A histidine on a loop near the start of the chain was the most distinctive residue of this site. The target was a DNA/RNA-binding protein Alba-like domain-containing protein from Trichomonas vaginalis, possibly one domain of it, and the binder was an antibody Fv with a heavy chain (HC) and a light chain (LC). Every structure and reported effect came from computational prediction, not measurement.

Target sequence: MEVVNVKQHTQMKTLIEYCEKRIDSDNSPGITIVGEEKAVNKAISIAEILKNKYSLIETTTLEESVAKNEPKLTIYLKKTQNSK

Starting design: VH: EVQLQESGPSLVKPSQTLSLTCSVTGDSVTSDDWSWIRKFPGNKLEYMGYIDDNGNPYYHPSLKSRISITRDTSKNQHYLQLSSVTTEDTATYYCANLQGYYWGEGTLVTVSA VL: DIVLTQSPATLSVTPGDSVSLSCRASQSIHIALHWYQQKSHESPRLLIKYASLLQSGIPSRFSGSGSGTDFTLSINSVETEDFGMYFCQQTYNEPFTFGGGTKLEIK

Structure prediction before any mutation:
């Protein structure tokens, strides 16, 4: 599953379009969104936007860096399998 | 607590270069993206640009020919330079982090002959 | 450039009133809209990110809603410290832009 590391300075449009292109690819199982530290809220927002457009199942994990005491959020968005 | 403070001249003559310093305390200048925003008379806000955590700048296209945003990691400061100023550049200048959580107090810069 | 149009330009209210401030984008920006407050002689203060995410330390009487092109900042029971300017900002596409502001003033 492809991983997109969200940086706080990247335009929302650029991130959304990149994710859509990857999800729209044939044989794509979905996408993984990673947001660290100050980019966590942005990663959540991107995942919400993608779930509003695509049929995706979210699984989310949160880590804390031992050295930095800063959160790392990993959001797995897996395409649902439909018979059609 | 992160604190930002702008410094520089309050009066600049037309055709000169406006130079401002933002001093950062409570965080490293390499740990965030740092923006310059200005507020014109009449309460119009313009996002001028930023320098990212790797030291790479972004500039508003209308300013790109005359703006420079840089940093000095040893002094924990970032800087705005705006060349060839006119009276249209009279504004209150703010430094802020890109996400908008922290803002300096702002400094009024008047461009006048 | 994405234009953000705020209305009304001025809103006169009595403390205790509930109010809504509008921000309309010239094209869809999804939820990439943020709200700031600026009082006289102060710096902007971030209230809400991504249309609806209330920031730490901001009173719960503030809330935001909307997506796409139409966004609203709501203040339930305005207090005297709430008077000032309110700006919306988009970060969907560069250049990032601000609305023209709404002045909230005492009636």
């Amino acid at each position: 599953m492809e991983v997109v590391n969200v940086k706080q300075h990247t335009q929302m449009k650029t991130l959304i379009e990149y994710c859509e292109k990857r999800i729209d690819s044939d044989n794509s199982p979905g996408i993984t969104i990673v947001g660290e530290e100050k980019a966590v809220n942005k990663a959540i927002s991107i995942a919400e936007i993608l779930k509003n457009k695509y049929s995706l199942i979210e699984t989310t994990t949160l880590e804390e860096s031992v050295a930095k005491n800063e959160p790392k959020l990993t959001i797995y968005l897996k395409k649902t399998q439909n018979s059609k | 607590e992160v604190q930002l403070q702008e410094s520089g001249p309050s009066l600049v003559k037309p055709s000169q270069t406006l130079s401002l310093t933002c001093s950062v305390t409570g965080d490293s200048v390499t740990s965030d993206d740092w923006s310059w925003i200005r507020k014109f008379p009449g309460n119009k806000l313009e996002y001028m640009g930023y320098i990212d955590d790797n030291g790479n700048p972004y500039y508003h296209p209308s300013l790109k020919s005359r703006i420079s945003i840089t940093r000095d990691t040893s002094k924990n400061q970032h800087y705005l330079q705006l060349s060839s100023v006119t009276t249209e550049d009279t504004a209150t200048y703010y430094c802020a982090n890109l996400q908008g959580y922290y803002w300096g107090e702002g400094t009024l810069v008047t461009v006048s002959a | 450039d994405i234009v953000l149009t705020q209305s009304p330009a001025t809103l006169s209210v009595t403390p205790g009133d509930s109010v809504s401030l509008s921000c309309r984008a010239s094209q869809s920006i999804h939820i990439a809209l943020h709200w700031y407050q600026q009082k006289s002689h102060e710096s902007p203060r971030l209230l809400i990110k991504y249309a609806s995410l209330l920031q730490s330390g901001i009173p719960s009487r503030f809330s935001g809603s909307g997506s796409g092109t139409d966004f609203t900042l709501s203040i339930n029971s305005v207090e005297t410290e709430d008077f000032g300017m309110y700006f919306c900002q988009q970060t969907y596409n560069e250049p990032f832009t601000f609305g023209g502001g709404t002045k909230l003033e005492i009636k």

Numbering ran sequentially along each chain, and residues without an HC or LC label belong to the target. The histidine, H9, shared its loop with Q8 and Q11, and K38 lay in another loop. Helices supplied M12, K13, I16, N41, K42, S45, E48 and I49. The HC mainly faced the loops and the LC the helices. A script chose the substitutions, applying each set to the working design, the best one so far.

## Trial 1

Following HC Q99D, the complex showed impaired predicted binding. The glutamine in CDR-H3 had rested against target Q8. Aspartate is shorter and charged, but the variant had no reliable pose to show what it did there. The starting design was kept.

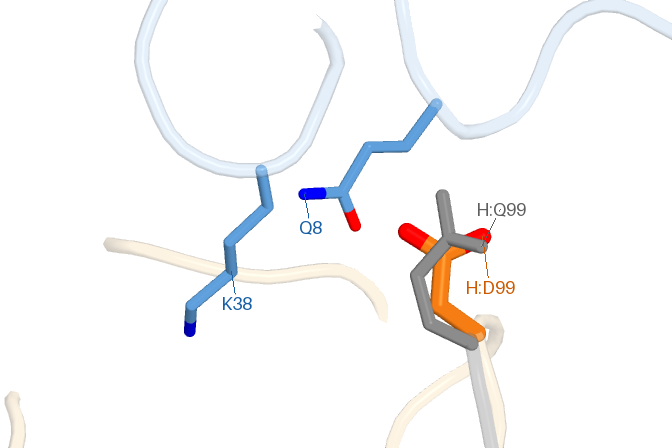
HC Q99D near target Q8 and K38, with the old side chain gray, the new one orange and target residues blue. Throughout, dashed lines are the polar contacts of just the one model drawn; the discussion ignores those that don't recur across predictions.

## Trial 2

HC D27T and Y50L with LC L53N and Y92M left the modelled hold on the target looser. HC D27 had formed a salt bridge with K38, and HC Y50 a hydrogen bond to the H9 backbone. LC L53 had touched N41, and LC Y92 had lain against M12, K13 and I16. Losing a charge and two aromatic rings may have mattered, but the new pose was uncertain. The set was dropped.

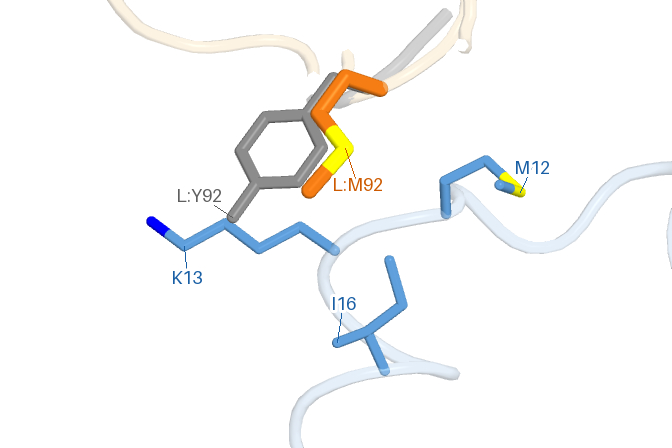
LC Y92M beside target M12, K13 and I16.

## Trial 3

Per the model, HC S31G probably lowered affinity. This CDR-H1 serine had hydrogen-bonded to K38 through its backbone, which glycine also has, so the contact did not explain the result. Glycine may have made the loop too flexible, though no dependable pose was available to check. Serine stayed.

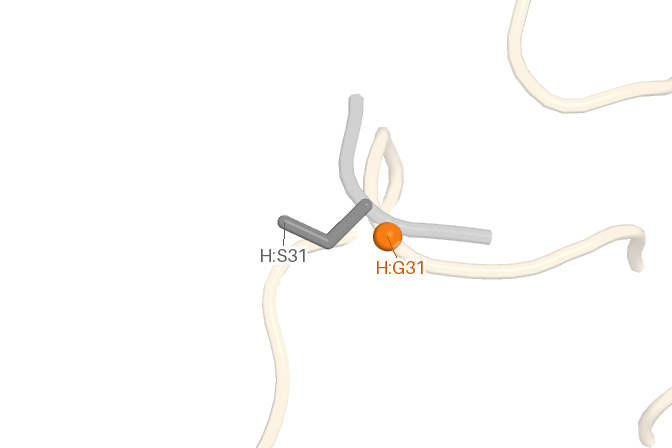
HC S31G, with no target residue close enough to be drawn.

## Trial 4

After HC D32R and LC L53R, Y92F and E94L, predicted binding was weaker. HC D32 had hydrogen-bonded to Q8 and paired with K38, so arginine plausibly put like charges together. The LC substitutions altered the residues facing N41, the M12 helix and Q11. With no settled pose, the causes could not be separated, and none was kept.

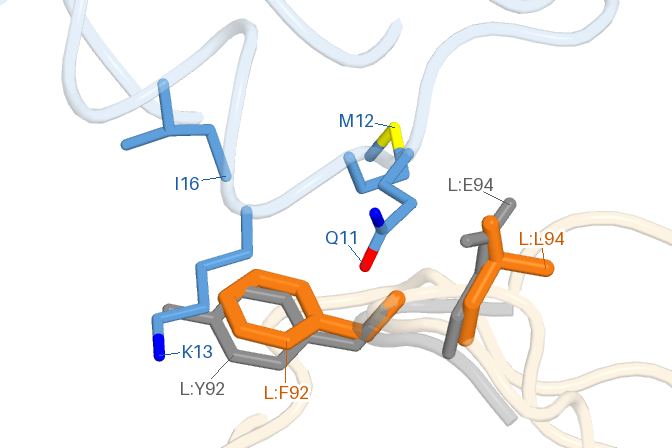
LC Y92F and E94L laid onto the earlier design's pose, with target Q11, M12, K13 and I16.

## Trial 5

HC D33T, Y50M and D53T with LC Y92D loosened the computed hold. HC D33 and Y50 had both hydrogen-bonded to H9, while HC D53 only grazed it. Aspartate at LC 92 put a charge where a ring had covered nonpolar M12 and I16. Either disruption could have been costly, but the variant could not be placed reliably and was discarded.

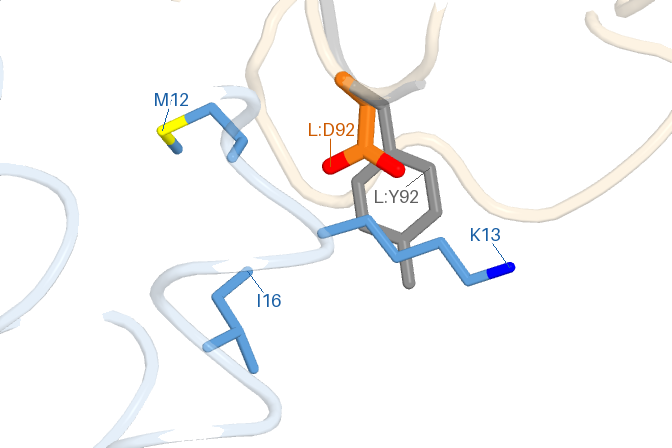
LC Y92D laid onto the earlier design's pose, with target M12, K13 and I16.

## Trial 6

HC D52H with LC A32E, Y50G and N93L probably reduced affinity, according to the model. HC D52 had touched H9, LC A32 had touched M12, and LC N93 had touched K13. LC Y50 had spanned M12, N41, K42 and S45. Removing that ring while bringing a charge toward M12 seemed a likely cost, although the pose was unresolved. Nothing carried forward.

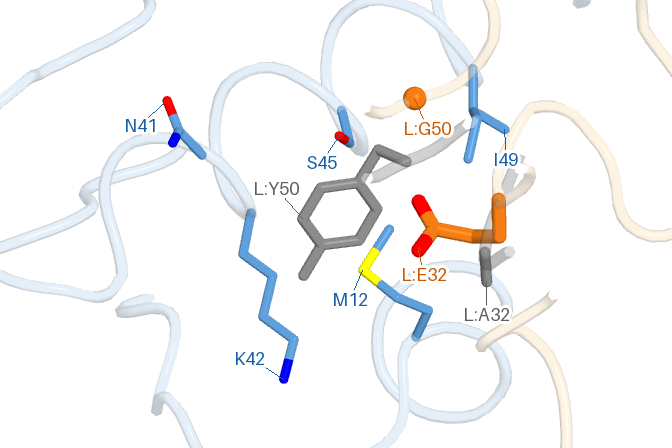
LC Y50G and A32E near target M12, N41, K42, S45 and I49.

## Trial 7

Following HC S31Y, D33N and Y50E with LC Y50W, modelled binding was impaired. The HC substitutions changed one partner of K38 and two of H9, removing the charge from HC 33. Tryptophan kept LC 50 aromatic but made it bulkier against the N41 helix. No trustworthy pose showed which mattered, and the working design stood.

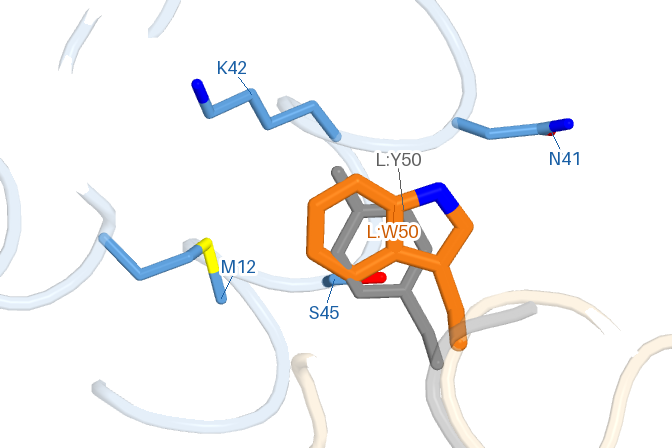
LC Y50W laid onto the earlier design's pose, with target M12, N41, K42 and S45.

## Trial 8

HC D33Y, D52H and Q99E with LC L53Q left the predicted hold looser. Two aspartates against H9 became rings, and the residues touching Q8 and N41 also changed. A carboxylate can accept a hydrogen bond from histidine, so losing HC D33 was a reasonable suspect, unconfirmed because the pose was uncertain. The set was rejected.

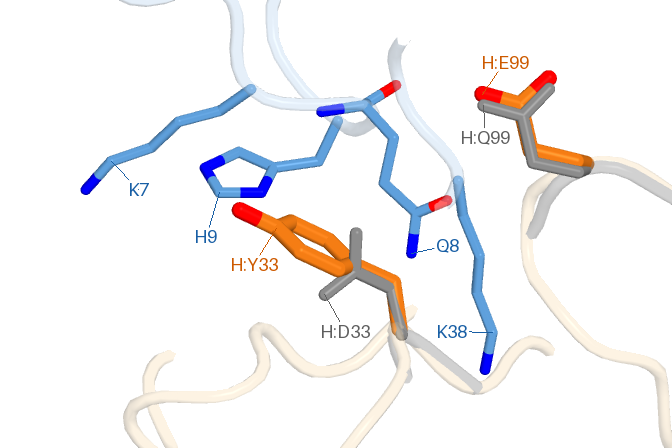
HC D33Y and Q99E laid onto the earlier design's pose, with target K7, Q8, H9 and K38.

## Trial 9

Per the model, HC D52T with LC T91D, Y92F and F96Y probably boosted affinity. HC T52 still lay against H9. LC F92 kept the backbone-to-backbone hydrogen bonds and packing with M12 and K13, but lost I16. LC D91 brushed M12 but no longer Q11, and LC Y96 brushed H9 as well as Q11. These small shifts did not explain the gain. All four substitutions entered the working design.

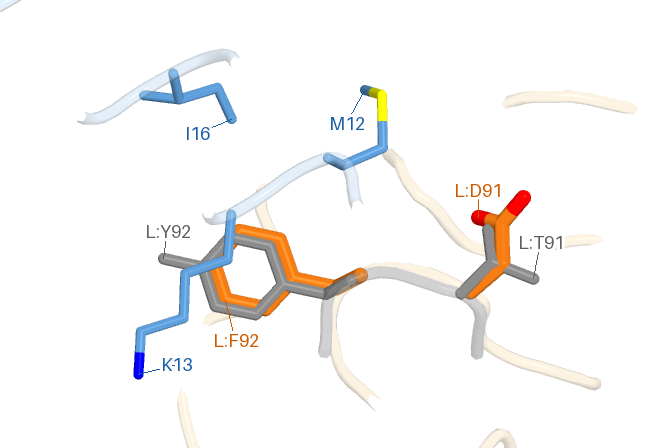
LC Y92F and T91D beside target M12, K13 and I16.

## Trial 10

With HC D33Y and LC F92Y, N93D and E94F, the complex showed poorer predicted binding. The three CDR-L3 positions had run along Q11, M12 and K13. Tyrosine at HC 33 again removed the carboxylate that had bonded to H9, as in trial 8, but no reliable pose confirmed this as the cause. The trial 9 design was retained.

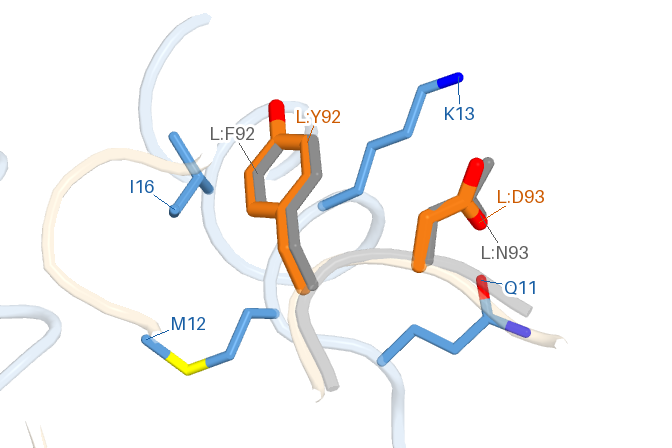
LC F92Y and N93D beside target Q11, M12, K13 and I16.

## Trial 11

HC D27E and Y50M with LC H30L and E94D left the modelled hold about as it was. HC E27 preserved the salt bridge to K38, HC M50 still touched H9, and LC L30 covered I16 and I49 as histidine had. LC D94 still hydrogen-bonded to Q11. Each replacement apparently did its predecessor's job, and the working design was not changed.

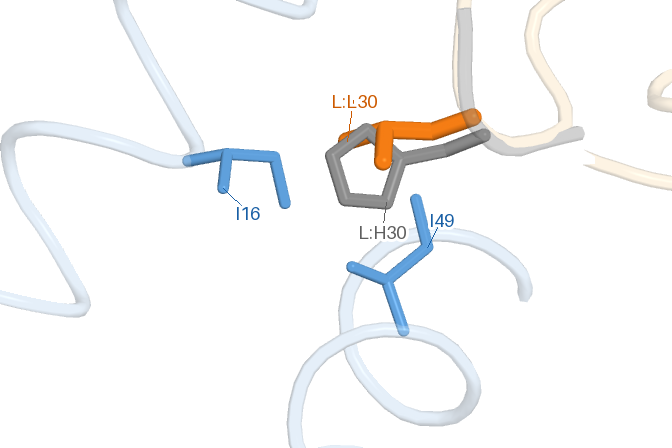
LC H30L against target I16 and I49.

## Trial 12

HC D33E and Y101W with LC Y50S and D91Y probably lowered affinity sharply, per the model. HC Y101 and LC D91 had made only glancing contacts, with N41 and M12 respectively. Glutamate kept the charge facing H9 but lengthened its reach, and serine removed the broad LC Y50 ring from the helices. Those two seemed the likelier causes, though no pose could be trusted. All were dropped.

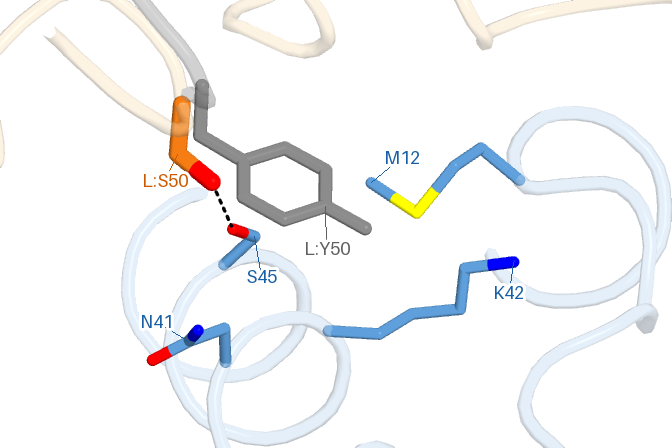
LC Y50S near target M12, N41, K42 and S45.

## Trial 13

Following HC T52N and D53S with LC Y50M and L53D, predicted binding was greatly impaired. The HC pair had bordered H9. In CDR-L2, a flexible chain replaced the tyrosine ring, and a charge replaced the leucine against N41. The pose was unresolved, but the result fitted a preference for tyrosine at LC 50, even with HC D33 intact. The set was discarded.

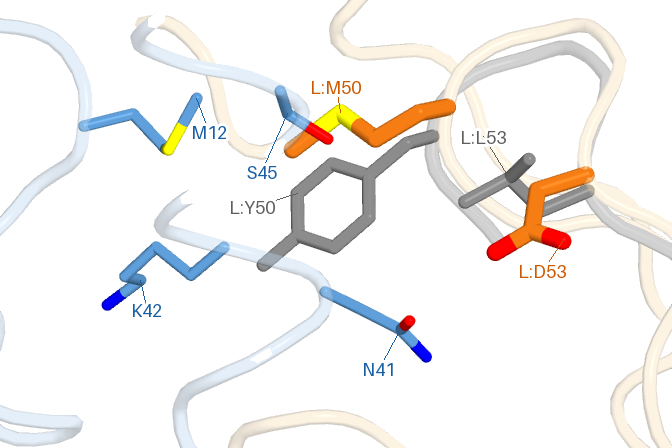
LC Y50M and L53D near target M12, N41, K42 and S45.

## Trial 14

HC L98Y with LC F92Y, N93D and E94F tightened the computed hold. HC Y98 lay against Q8 and H9, as leucine had. LC Y92 regained I16 and kept its backbone bond to K13, though not to M12. LC D93 added a salt bridge with K13, and LC F94 kept the backbone bond to Q11 while losing its packing there.

Elsewhere, HC D27 and D32 lost their salt bridges to K38, while HC S31 regained its backbone bond to it. HC D33 gained a hydrogen bond to Q8, and HC Q99 exchanged its bond to the Q8 backbone for another to that residue. Trial 10 had carried the same LC substitutions, so the difference lay in keeping HC D33, adding HC Y98, or both. All four were carried forward.

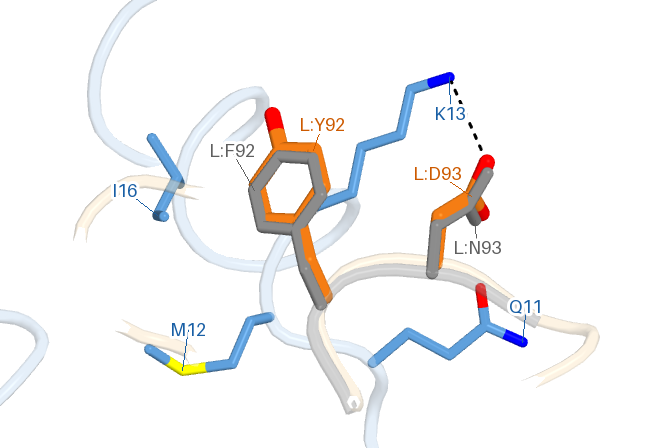
LC F92Y and N93D with target Q11, M12, K13 and I16.

## Trial 15

Per the model, LC A32V probably raised affinity. Like alanine, valine touched M12, and its two extra methyl groups plausibly fitted more snugly against the nonpolar methionine. LC Y50 no longer reached M12, while HC Q99 gained packing against Q8. As the only substitution, valine could be credited, and it joined the working design.

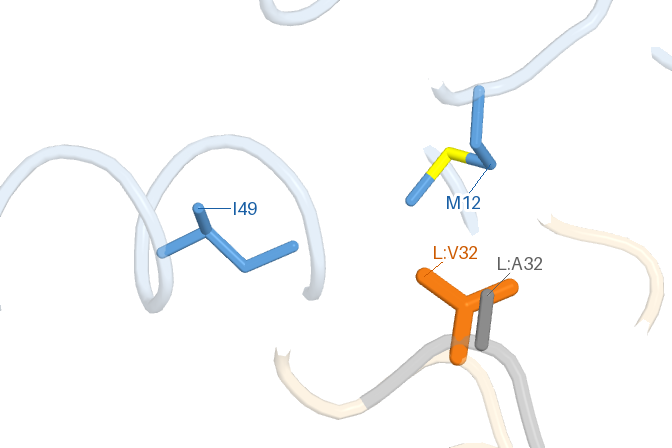
LC A32V near target M12 and I49.

## Trial 16

After HC Y98F and LC V32S, Y50L and D91G, modelled binding was weaker. HC F98 kept Q8 and H9, and LC G91 grazed M12 as before. LC S32, however, scarcely reached M12, and LC L50 kept N41 but lost K42 and S45. LC I31 also lost I49, and HC D33 replaced HC Q99 in packing against Q8. Thinner coverage of the helices was the likely cost. None was adopted.

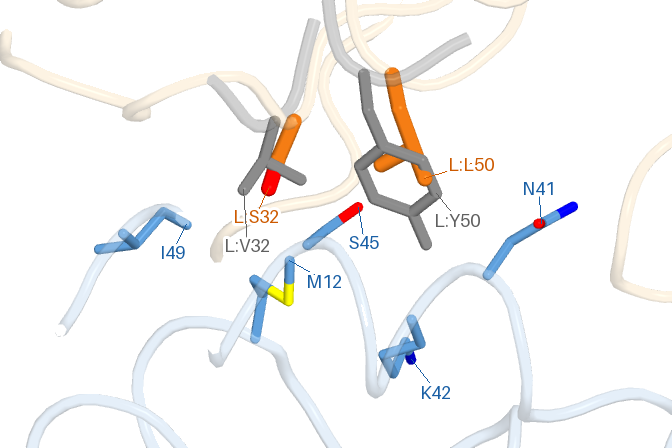
LC Y50L and V32S near target M12, N41, K42, S45 and I49.

## Trial 17

HC D32H, D33S, T52D and Y98P left the predicted hold far looser. HC H32, D52 and P98 made no stable target contacts, and HC S33 touched H9 without the former hydrogen bonds to Q8 and H9. HC Q99 also lost a bond to the K38 backbone. New contacts from HC Y50 to Q11, HC Q99 to the Q8 backbone and LC L53 to N41 apparently could not replace the cradle around Q8 and H9. The trial 15 design stayed.

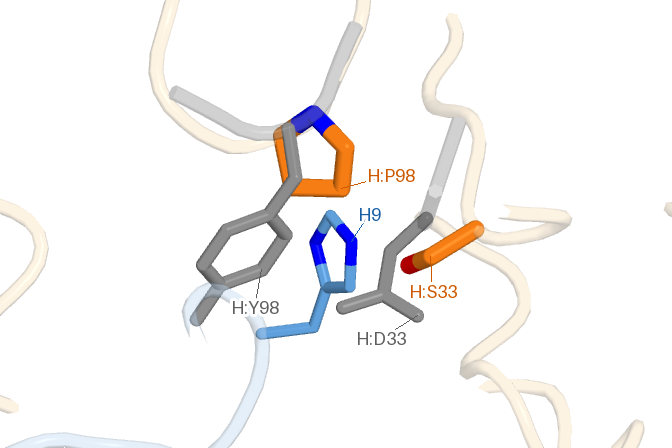
HC D33S and Y98P near target H9, with the old binder laid onto the new pose.

## Trial 18

HC Y58T, Y98F, Q99D and Y101R probably boosted affinity, according to the model. HC F98 kept Q8 and H9, suggesting that the hydroxyl was dispensable. HC D99 only brushed Q8, giving up hydrogen bonds to it and to the K38 backbone. HC 58 had no stable contact before or after, and HC R101 lost a slight touch on N41. The contacts did not explain the gain. HC Q99D had hurt on its own in trial 1, so its effect may have depended on context. All four were kept.

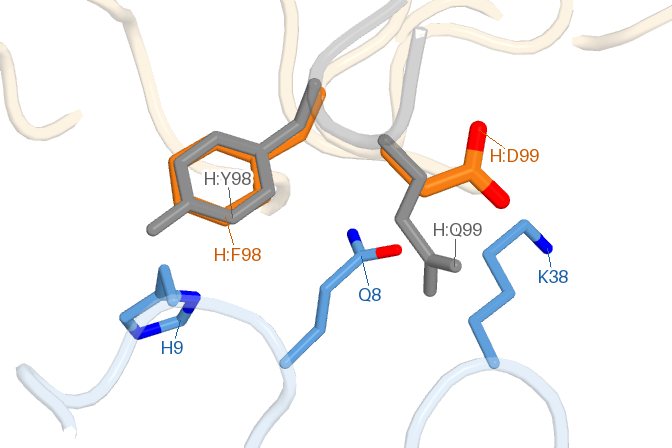
HC Y98F and Q99D near target Q8, H9 and K38.

## The final design

The trial 18 design was the best overall, with a confidently modelled interface and far better predicted binding than the start. It carried HC D52T, Y58T, L98F, Q99D and Y101R, and LC A32V, T91D, N93D, E94F and F96Y.

Final sequence: VH: EVQLQESGPSLVKPSQTLSLTCSVTGDSVTSDDWSWIRKFPGNKLEYMGYITDNGNPTYHPSLKSRISITRDTSKNQHYLQLSSVTTEDTATYYCANFDGRYWGEGTLVTVSA VL: DIVLTQSPATLSVTPGDSVSLSCRASQSIHIVLHWYQQKSHESPRLLIKYASLLQSGIPSRFSGSGSGTDFTLSINSVETEDFGMYFCQQDYDFPYTFGGGTKLEIK

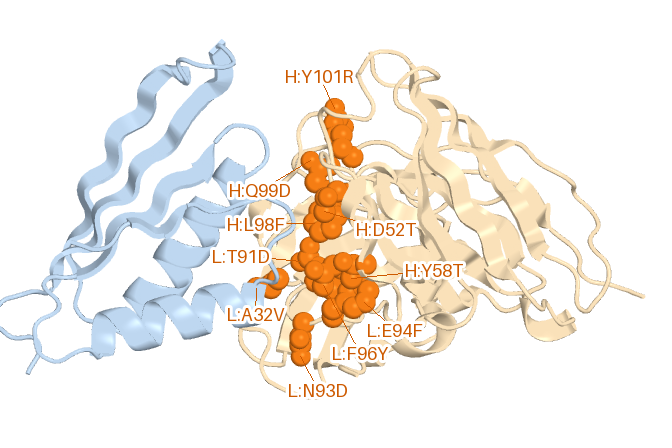
The whole final complex, with the target pale blue, the binder pale orange and side chains that differ from the start as orange spheres.

## What the predictions favored

Around target Q8 and H9, the predictions favored short acidic hydrogen-bond partners at HC 32 and 33, threonine at HC 52 and an aromatic ring at HC 98. Serine at HC 31 bonded to K38 through its backbone, whereas salt bridges to K38 appeared dispensable.

On the helices, they favored valine at LC 32 against M12, tyrosine at LC 50 across N41, K42 and S45, and an aromatic at LC 92 over M12 and K13, with tyrosine also reaching I16. LC D93 complemented K13, LC H30 and I31 covered I49, and LC 94 held Q11 through its backbone while accepting quite different side chains.

The predictions argued against glycine at HC 31, polar or charged residues at LC 32, and replacing HC D32, HC D33 or LC Y50. Only the glycine was tested alone, so the other warnings rested on grouped substitutions that consistently fared worse.